Our target is an ANTAR domain-containing protein from Streptomyces. The site we are looking at is mostly helical, with a short loop, and it mixes charged side chains with hydrophobic patches.

Here is the target: MDVPHSSRPEPAEVRHPQEPDDPATRISDLQRDNDHLQTALTSHAVIDQAIGVIIALGGLRPQQGFDVLRDVSQHTNIKLREIAGLVVDWALTRQLSDEVHRALDVALTRAQSAAAHTDPRDATTDEGERTADDGPPAA

And here is our starting design, a 77-residue minibinder: DRLREILKRYIREYYQDMVYYAKNPNTPNQIDIFYDSADDFFEFAYLFRRFIGDDDEEVKRLYNEGTEIFKAFIRRR

The two are predicted to dock like this:
Amino acid sequence: MDVPHSSRPEPAEVRHPQEPDDPATRISDLQRDNDHLQTALTSHAVIDQAIGVIIALGGLRPQQGFDVLRDVSQHTNIKLREIAGLVVDWALTRQLSDEVHRALDVALTRAQSAAAHTDPRDATTDEGERTADDGPPAA
Amino acid sequence: DRLREILKRYIREYYQDMVYYAKNPNTPNQIDIFYDSADDFFEFAYLFRRFIGDDDEEVKRLYNEGTEIFKAFIRRR
Repeated sequence: MDVPHSSRPEPAEVRHPQEPDDPATRISDLQRDNDHLQTALTSHAVIDQAIGVIIALGGLRPQQGFDVLRDVSQHTNIKLREIAGLVVDWALTRQLSDEVHRALDVALTRAQSAAAHTDPRDATTDEGERTADDGPPAA
Repeated sequence: DRLREILKRYIREYYQDMVYYAKNPNTPNQIDIFYDSADDFFEFAYLFRRFIGDDDEEVKRLYNEGTEIFKAFIRRR
């Protein structure tokens, strides 16, 4: 009688008629919840991997890594998980599109400059040519 | 402890995306990203409640605020 599909978590709070006092039903519900959690964590783990790459490259705190990834996502209008995948792939292959690479360079420079504010010694940051950052008008 | 921290990070990050794209829904792609971010935000908020509980004031605040942002966005469409 118990159909596994009817017990899957739903976006709307769909009350299943059986409340789990039955041990077999409780175990099945816990396994389903655990599978949902593992699937969600696995499909989003690439974000954590990308943050690791970013904080290592930029010498950043983990929260700054999230900020960099978000900045790149927002400036390119590419969703966060996709940017994360591109960054992880870049760490492995050294290949990244010019658009994403430039957005990443800008975001990294911004984050590094915020970290350098504790010392006014004018960091010896290279000027690098920034003229290709044609400040897109879109948000 | 670690699960709590992981889930909160995802909740915060997707919340921030929701806020940004709620204010910047100027192209169909930006609107799509809003809905994707909201979907992920509510998924992780649900998982937090299921596995951690509802004892975290930051998550409760973000959930309430995120819900209002989503409802306002839907009303404008």

The binder's first helix reaches target residues including H44, D48, F66, R70 and Q74. Its second lies along the target's helix from D33 to H44 and meets the loop at N77 to K79. All the structures and binding changes we discuss are computed, not measured. Each mutant is made from the best design so far, which we call the parent.

## Mutant 1: Y20F, F44M, L47S

We begin with Y20F, F44M and L47S. In the parent, Y20 rests on the target's Q74, F44 on its A40 and H44, and L47 on its H36 and L37. This variant should bind less tightly than the parent, so we leave it. We get no reliable pose, and cannot tell which replacement matters.

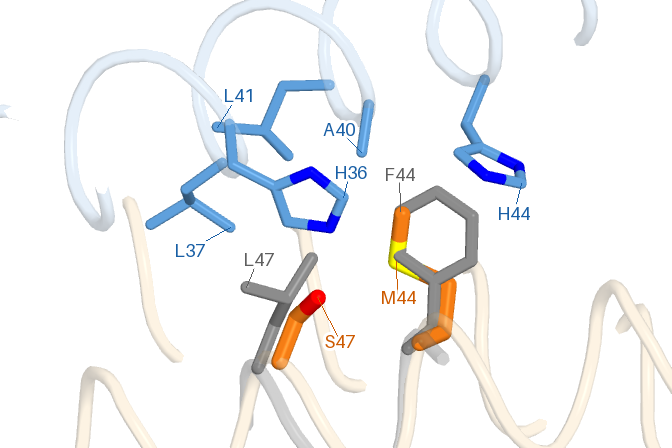
F44M and L47S near target H36, L37, A40 and H44, with old side chains in gray, new ones in orange and target residues in blue. Here and below, any dashes link polar atoms that lie close in one sampled model; the text goes by what most predictions agree on, which may be fewer bonds.

## Mutant 2: Y20R

Now Y20R alone changes the tyrosine lying against target Q74. Our model suggests that it hinders recognition, and the parent stays. The mutant's placement is uncertain, but perhaps a flexible, charged chain is a poor substitute for a flat ring here.

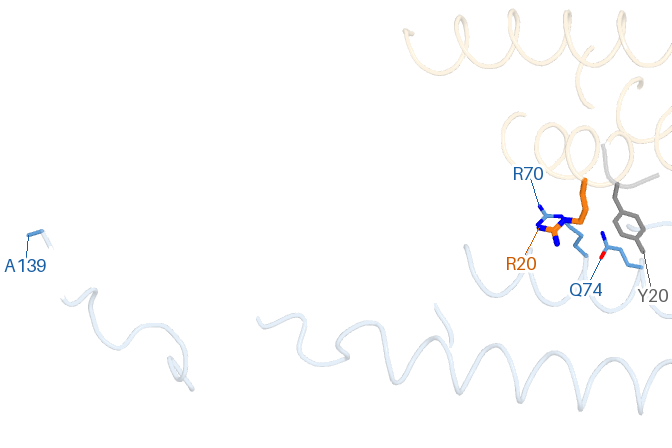
Y20R beside target R70 and Q74.

## Mutant 3: E43F

On the second helix, E43F replaces a glutamate that hydrogen-bonds to target H36. The predicted interaction suffers badly, so we keep the glutamate. Phenylalanine cannot make that bond, a plausible explanation, though we have no dependable structure to check.

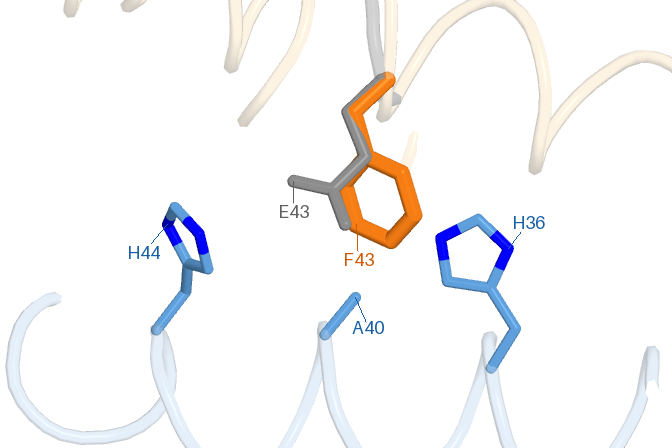
E43F laid onto the parent's pose, near target H36, A40 and H44.

## Mutant 4: R9F, Y20Q, L47T

Next come R9F, Y20Q and L47T. The binder's R9 forms a salt bridge with target D48 and touches F66; Y20 meets target Q74, and L47 covers target H36 and L37. This variant should bind far less tightly, and we drop it. No clear pose emerges. Losing a charge pair and hydrophobic surface together may be too costly.

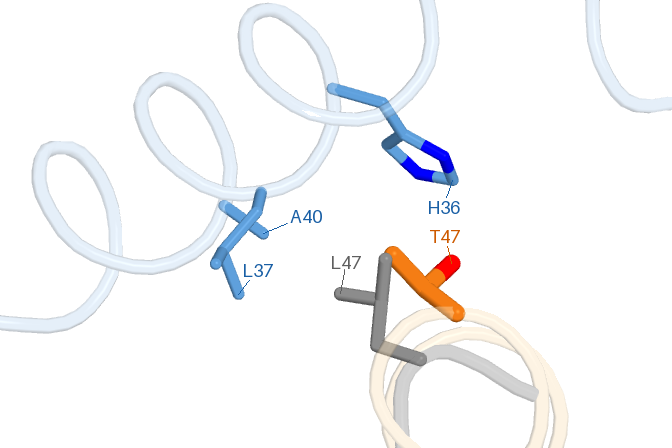
L47T overlaid on the parent's pose, with target H36, L37 and A40.

## Mutant 5: E13R, Y14Q, F51S

Consider E13R, Y14Q and F51S. The parent's E13 touches target F66 and pairs with R70, Y14 hydrogen-bonds to target H44, and F51 lies on target D33 and L37. Our model suggests that this set severely hinders recognition, so the parent stands. Without a trustworthy pose, repulsion between the new arginine and target R70 is only one possibility, alongside the loss of two rings.

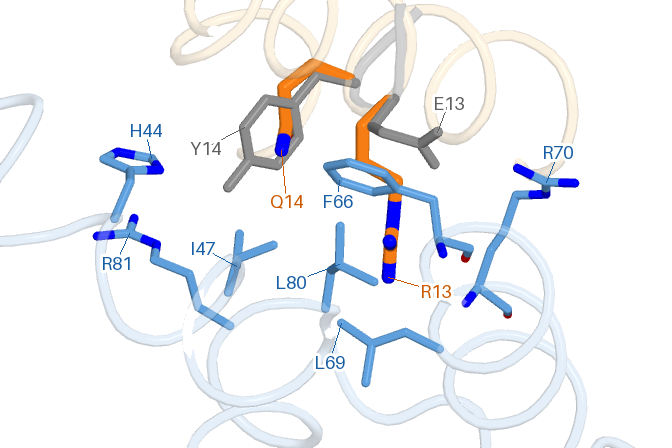
E13R and Y14Q laid onto the parent's pose, near target H44, I47, F66 and R70.

## Mutant 6: E13I

E13I replaces that same first-helix glutamate, which sits against target F66 and makes a salt bridge with R70. The predicted interaction benefits greatly, and this becomes our parent. Isoleucine still touches F66, but the salt bridge is gone, and binder Q16 stops packing against R70. Why might that trade pay? A hydrophobic side chain probably suits the aromatic ring better than a carboxylate, which is costly to pull out of water.

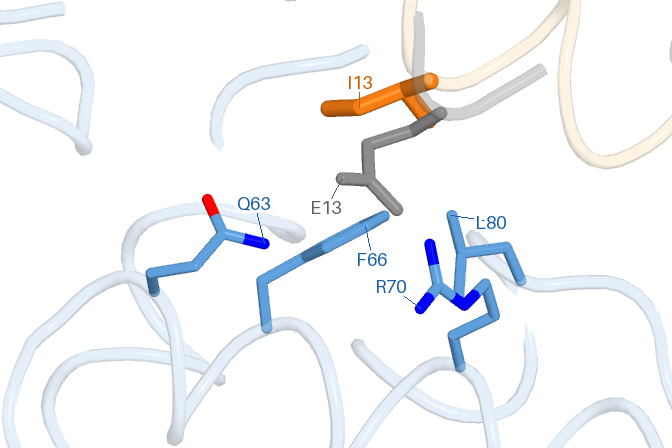
E13I among target Q63, F66, R70 and L80.

## Mutant 7: R9F, F44H, F51L

With I13 in place, we try R9F, F44H and F51L. R9 pairs with the target's D48, F44 covers its A40 and H44, and F51 meets its D33 and L37. This variant should bind much less tightly, and is set aside. It cannot be placed with confidence; either the lost charge pair or altered packing could be responsible.

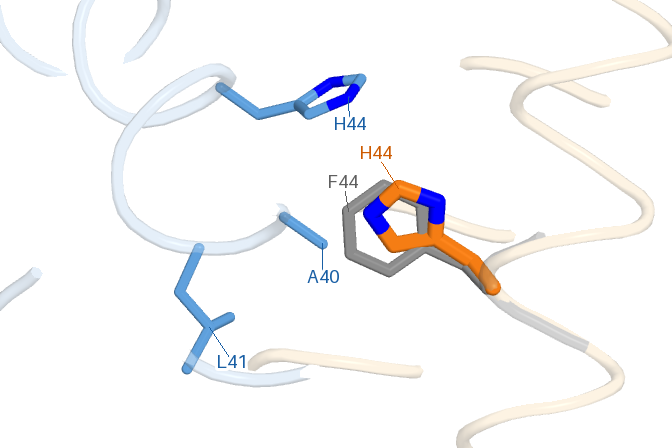
The binder's F44H overlaid on the parent's pose, facing target A40, L41 and H44.

## Mutant 8: N29R

Early in the second helix, N29R replaces an asparagine that hydrogen-bonds to the backbone of target N77. Our model suggests that recognition is essentially unaffected, so the parent remains. Arginine keeps that bond and adds packing against N77, apparently too little to matter.

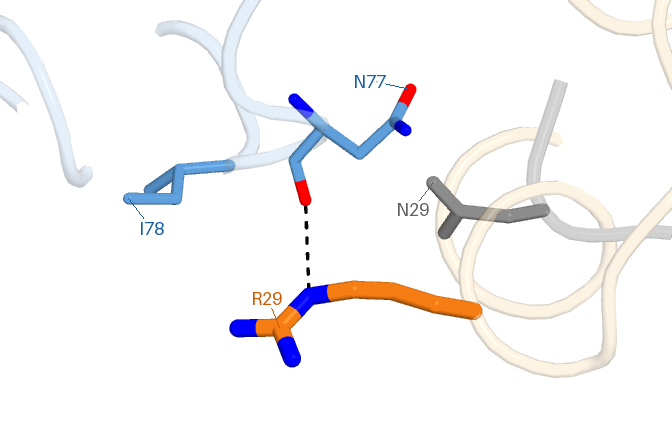
N29R beside target N77 and I78.

## Mutant 9: I33V

I33V trims one carbon from the isoleucine nestled against the target's N77, I78 and K79. The modelled interaction suffers, and we keep isoleucine. Valine reaches only K79, and the hydrogen bonds from binder N29 to target N77 and binder Y10 to target D48 disappear. That extra carbon likely helps seat the binder against the loop.

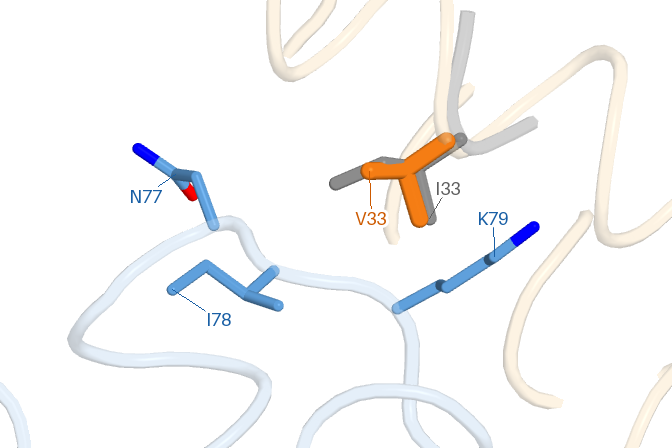
I33V against target N77, I78 and K79.

## Mutant 10: Y21F

Y21F removes the hydroxyl from a first-helix tyrosine that just grazes target S73, Q74 and N77. This variant should bind less tightly than the parent, so tyrosine stays. The phenylalanine settles against Q74, and the contacts do not explain the decline.

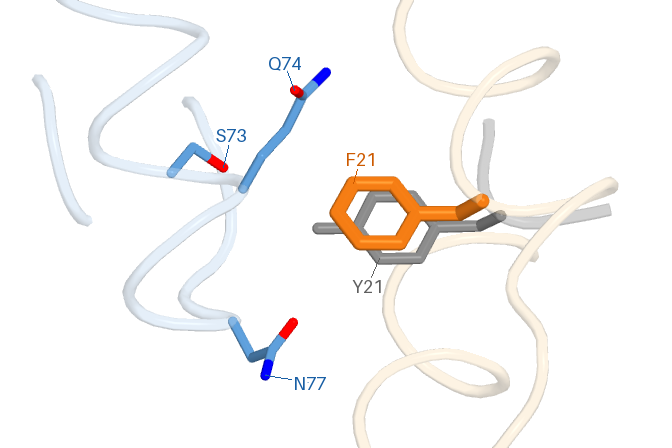
Y21F near target S73, Q74 and N77.

## Mutant 11: I74K

Over on the third helix, I74K changes a residue with no lasting target contact. Our model suggests little effect on recognition, and we do not carry it forward. Lysine finds no steady partner either, presumably because this position lies away from the interface.

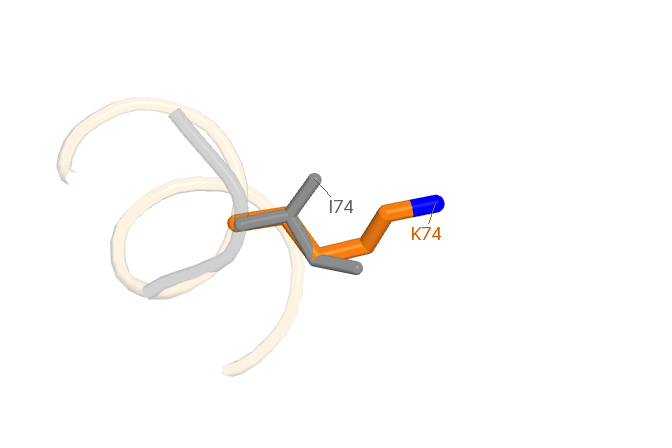
I74K, with no target residue close enough to be drawn.

## Mutant 12: Q16E, P28D, F44L

Now take Q16E, P28D and F44L. Q16 hydrogen-bonds to target R70, P28 has no consistent contact, and F44 rests on target A40 and H44. The predicted interaction is about unchanged, and we keep the parent. E16 makes a salt bridge with R70, while D28 stays unengaged. L44 retains only target H44, and binder L3 picks up target L41. Gains and losses may cancel.

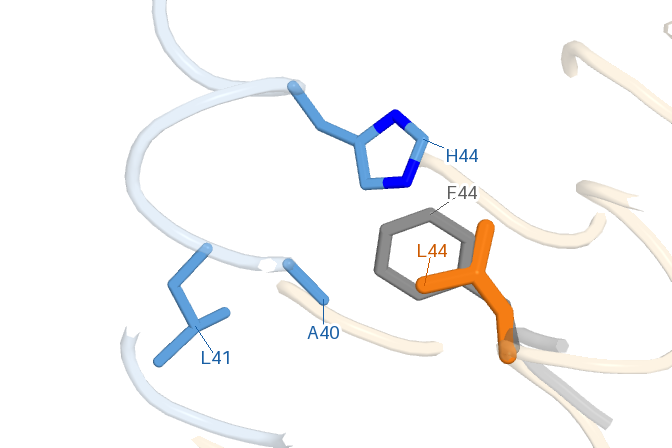
F44L facing target A40, L41 and H44.

## Mutant 13: E5D, Y14D, Q16E

E5D, Y14D and Q16E all sit on the first helix. E5 has no regular target partner, Y14 both leans on and hydrogen-bonds to target H44, and Q16 bonds to target R70. This variant should bind about as well as the parent, which we retain. D5 remains free, D14 keeps both kinds of contact with H44, and E16 pairs with R70. Binder Y10 loses its bond to the H44 backbone, perhaps offsetting the new salt bridge.

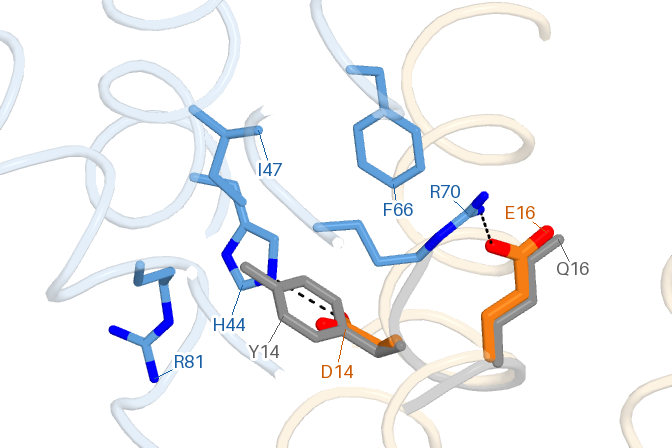
Y14D and Q16E near target H44, I47, F66 and R70.

## Mutant 14: R9H, Q16E, N29R

Here we combine R9H, Q16E and N29R. R9 has its salt bridge to target D48, while Q16 and N29 hydrogen-bond to the target's R70 and N77 backbone, respectively. Our model suggests that the combination enhances recognition, and all three replacements enter the parent.

H9 hydrogen-bonds to D48, and E16 forms a salt bridge with R70. R29 keeps the backbone bond, lies against N77 and gains a salt bridge to target E82. Better charge matching may be the reason. But remember that N29R alone and both earlier sets containing Q16E come out neutral, and R9H is untested alone, so we can credit only the combination.

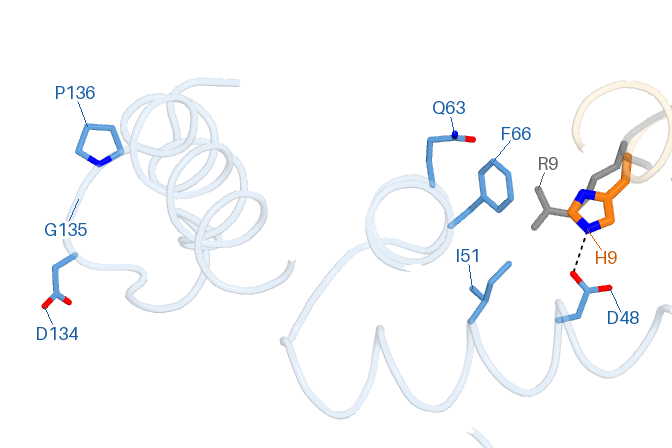
R9H near target D48, I51, Q63 and F66.

## Mutant 15: Y14V, Y21F, F41L

From this parent we make Y14V, Y21F and F41L. Y14 bonds to target H44 and packs against it and I47; Y21 skims target S73, Q74 and N77; F41 has no stable target contact. The predicted interaction suffers greatly, so we discard the set.

V14 hardly reaches H44, F21 rests on N77, and L41 stays out of contact. Binder D40 gains a salt bridge to target K79 but stops packing on H44. Binder Y10 loses its bond to the H44 backbone, and E43 its packing on target H36. Since aspartate at position 14 keeps the H44 hydrogen bond in a tolerated set, losing that bond may matter, although Y21F alone is also unfavorable in the earlier parent.

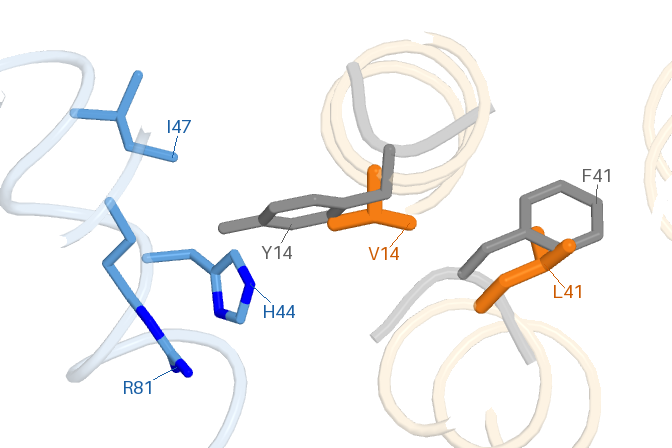
Y14V and F41L with target H44, I47 and R81.

## Mutant 16: E16Y, Y20L, F44Y

Next are E16Y, Y20L and F44Y. E16 pairs with the target's R70, Y20 lies on its Q74, and F44 covers its A40 and H44. This variant should bind far less tightly, and the parent stands. We have no convincing pose, so a lost salt bridge, a lost ring and a crowded hydroxyl all remain guesses.

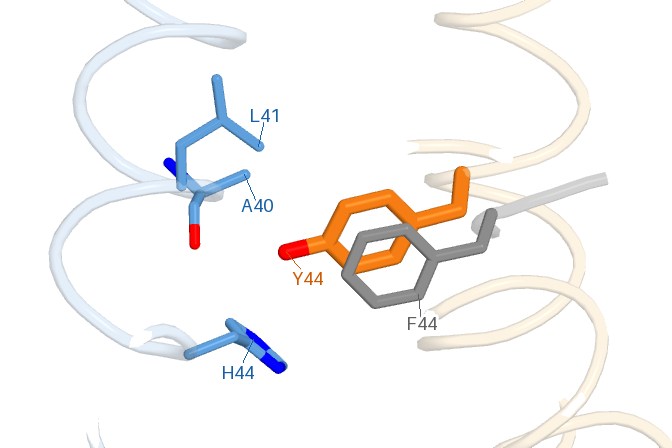
F44Y beside target A40, L41 and H44.

## Mutant 17: I33V

We return to I33V, now with R29 nearby on the binder. The isoleucine still touches target N77, I78 and K79. Our model suggests that the replacement again hinders recognition, so we leave it. Valine holds I78 and K79 this time but misses N77, and R29 loses its bond to that residue's backbone. In both parents, then, the shorter side chain seems to loosen the hold on N77.

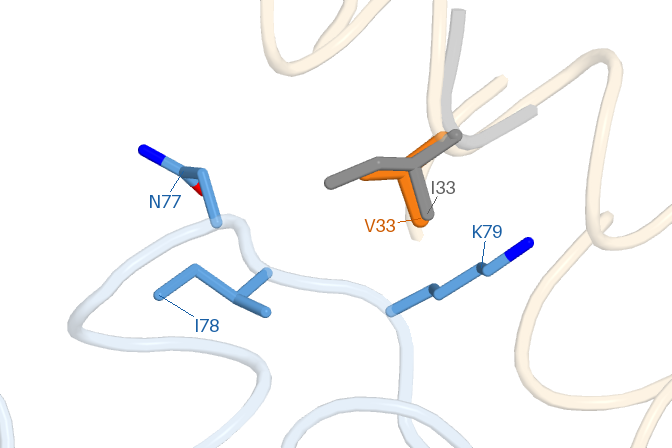
I33V alongside target N77, I78 and K79.

## Mutant 18: I33M, D36K, F51H

I33M, D36K and F51H span the second helix. I33 sits against the target's loop, D36 pairs with its K79, and F51 covers its D33, N34 and L37. The computed interaction suffers heavily, and none is kept.

M33 still touches all three loop residues. K36 rests against K79 without a salt bridge, and H51 loses N34. Binder Y21 gains packing on target Q74, but R29 loses its bond to target N77, and Q30 lets go of N77 entirely. Putting lysine against lysine is a likely cost, though we cannot separate the replacements.

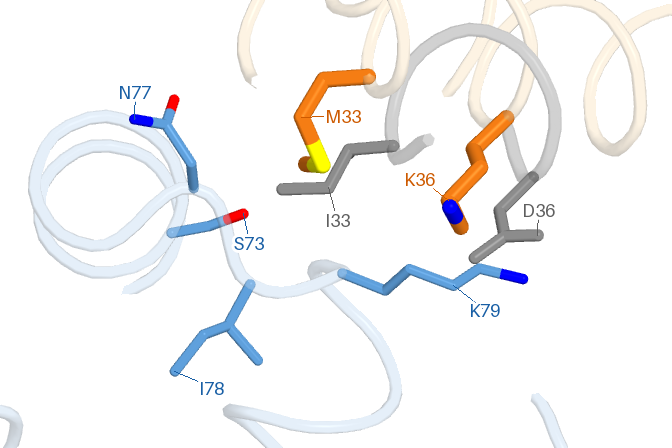
I33M and D36K near target S73, N77, I78 and K79.

## Mutant 19: Y10W

Y10W enlarges a first-helix tyrosine that packs against target L41 and H44 and hydrogen-bonds to D48 and the H44 backbone. This variant should bind much less tightly, so we keep tyrosine. Tryptophan touches target H44, I47 and D48 but makes neither hydrogen bond, and binder Y14 loses contact with I47. A bigger ring apparently cannot replace a well-placed hydroxyl.

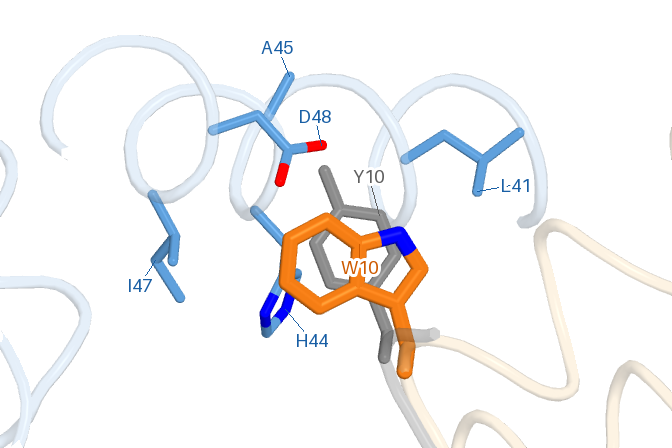
Y10W among target L41, H44, A45, I47 and D48.

## What this target wants

Our best design carries R9H, E13I, Q16E and N29R. It has a confidently modelled interface and is predicted to bind far better than the start.

Here is its sequence: DRLREILKHYIRIYYEDMVYYAKNPNTPRQIDIFYDSADDFFEFAYLFRRFIGDDDEEVKRLYNEGTEIFKAFIRRR

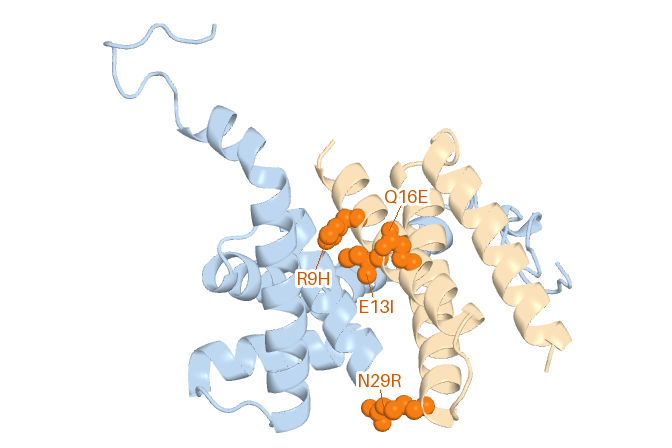
The whole final complex, with the target pale blue, the binder pale orange and the side chains changed by R9H, E13I, Q16E and N29R as orange spheres.

So what do the predictions favor? The clearest lesson is a hydrophobic isoleucine at binder position 13 against target F66, even at the price of a salt bridge. Around target H44, they favor tyrosine at 10 and probably a hydrogen-bonding side chain at 14. They also favor isoleucine at 33 against the loop, glutamate at 43 by target H36, and tyrosines at 20 and 21. The binder's F44, L47 and F51 supply hydrophobic cover along the target helix, though we only see them changed in groups.

Around these, the favored design matches the target's polar groups: binder H9 to D48, E16 to R70, R29 to E82 and D36 to K79. The predictions argue against shortening I33, swapping Y10 for tryptophan or E43 for phenylalanine and, more tentatively, placing positive charges opposite the target's R70 and K79.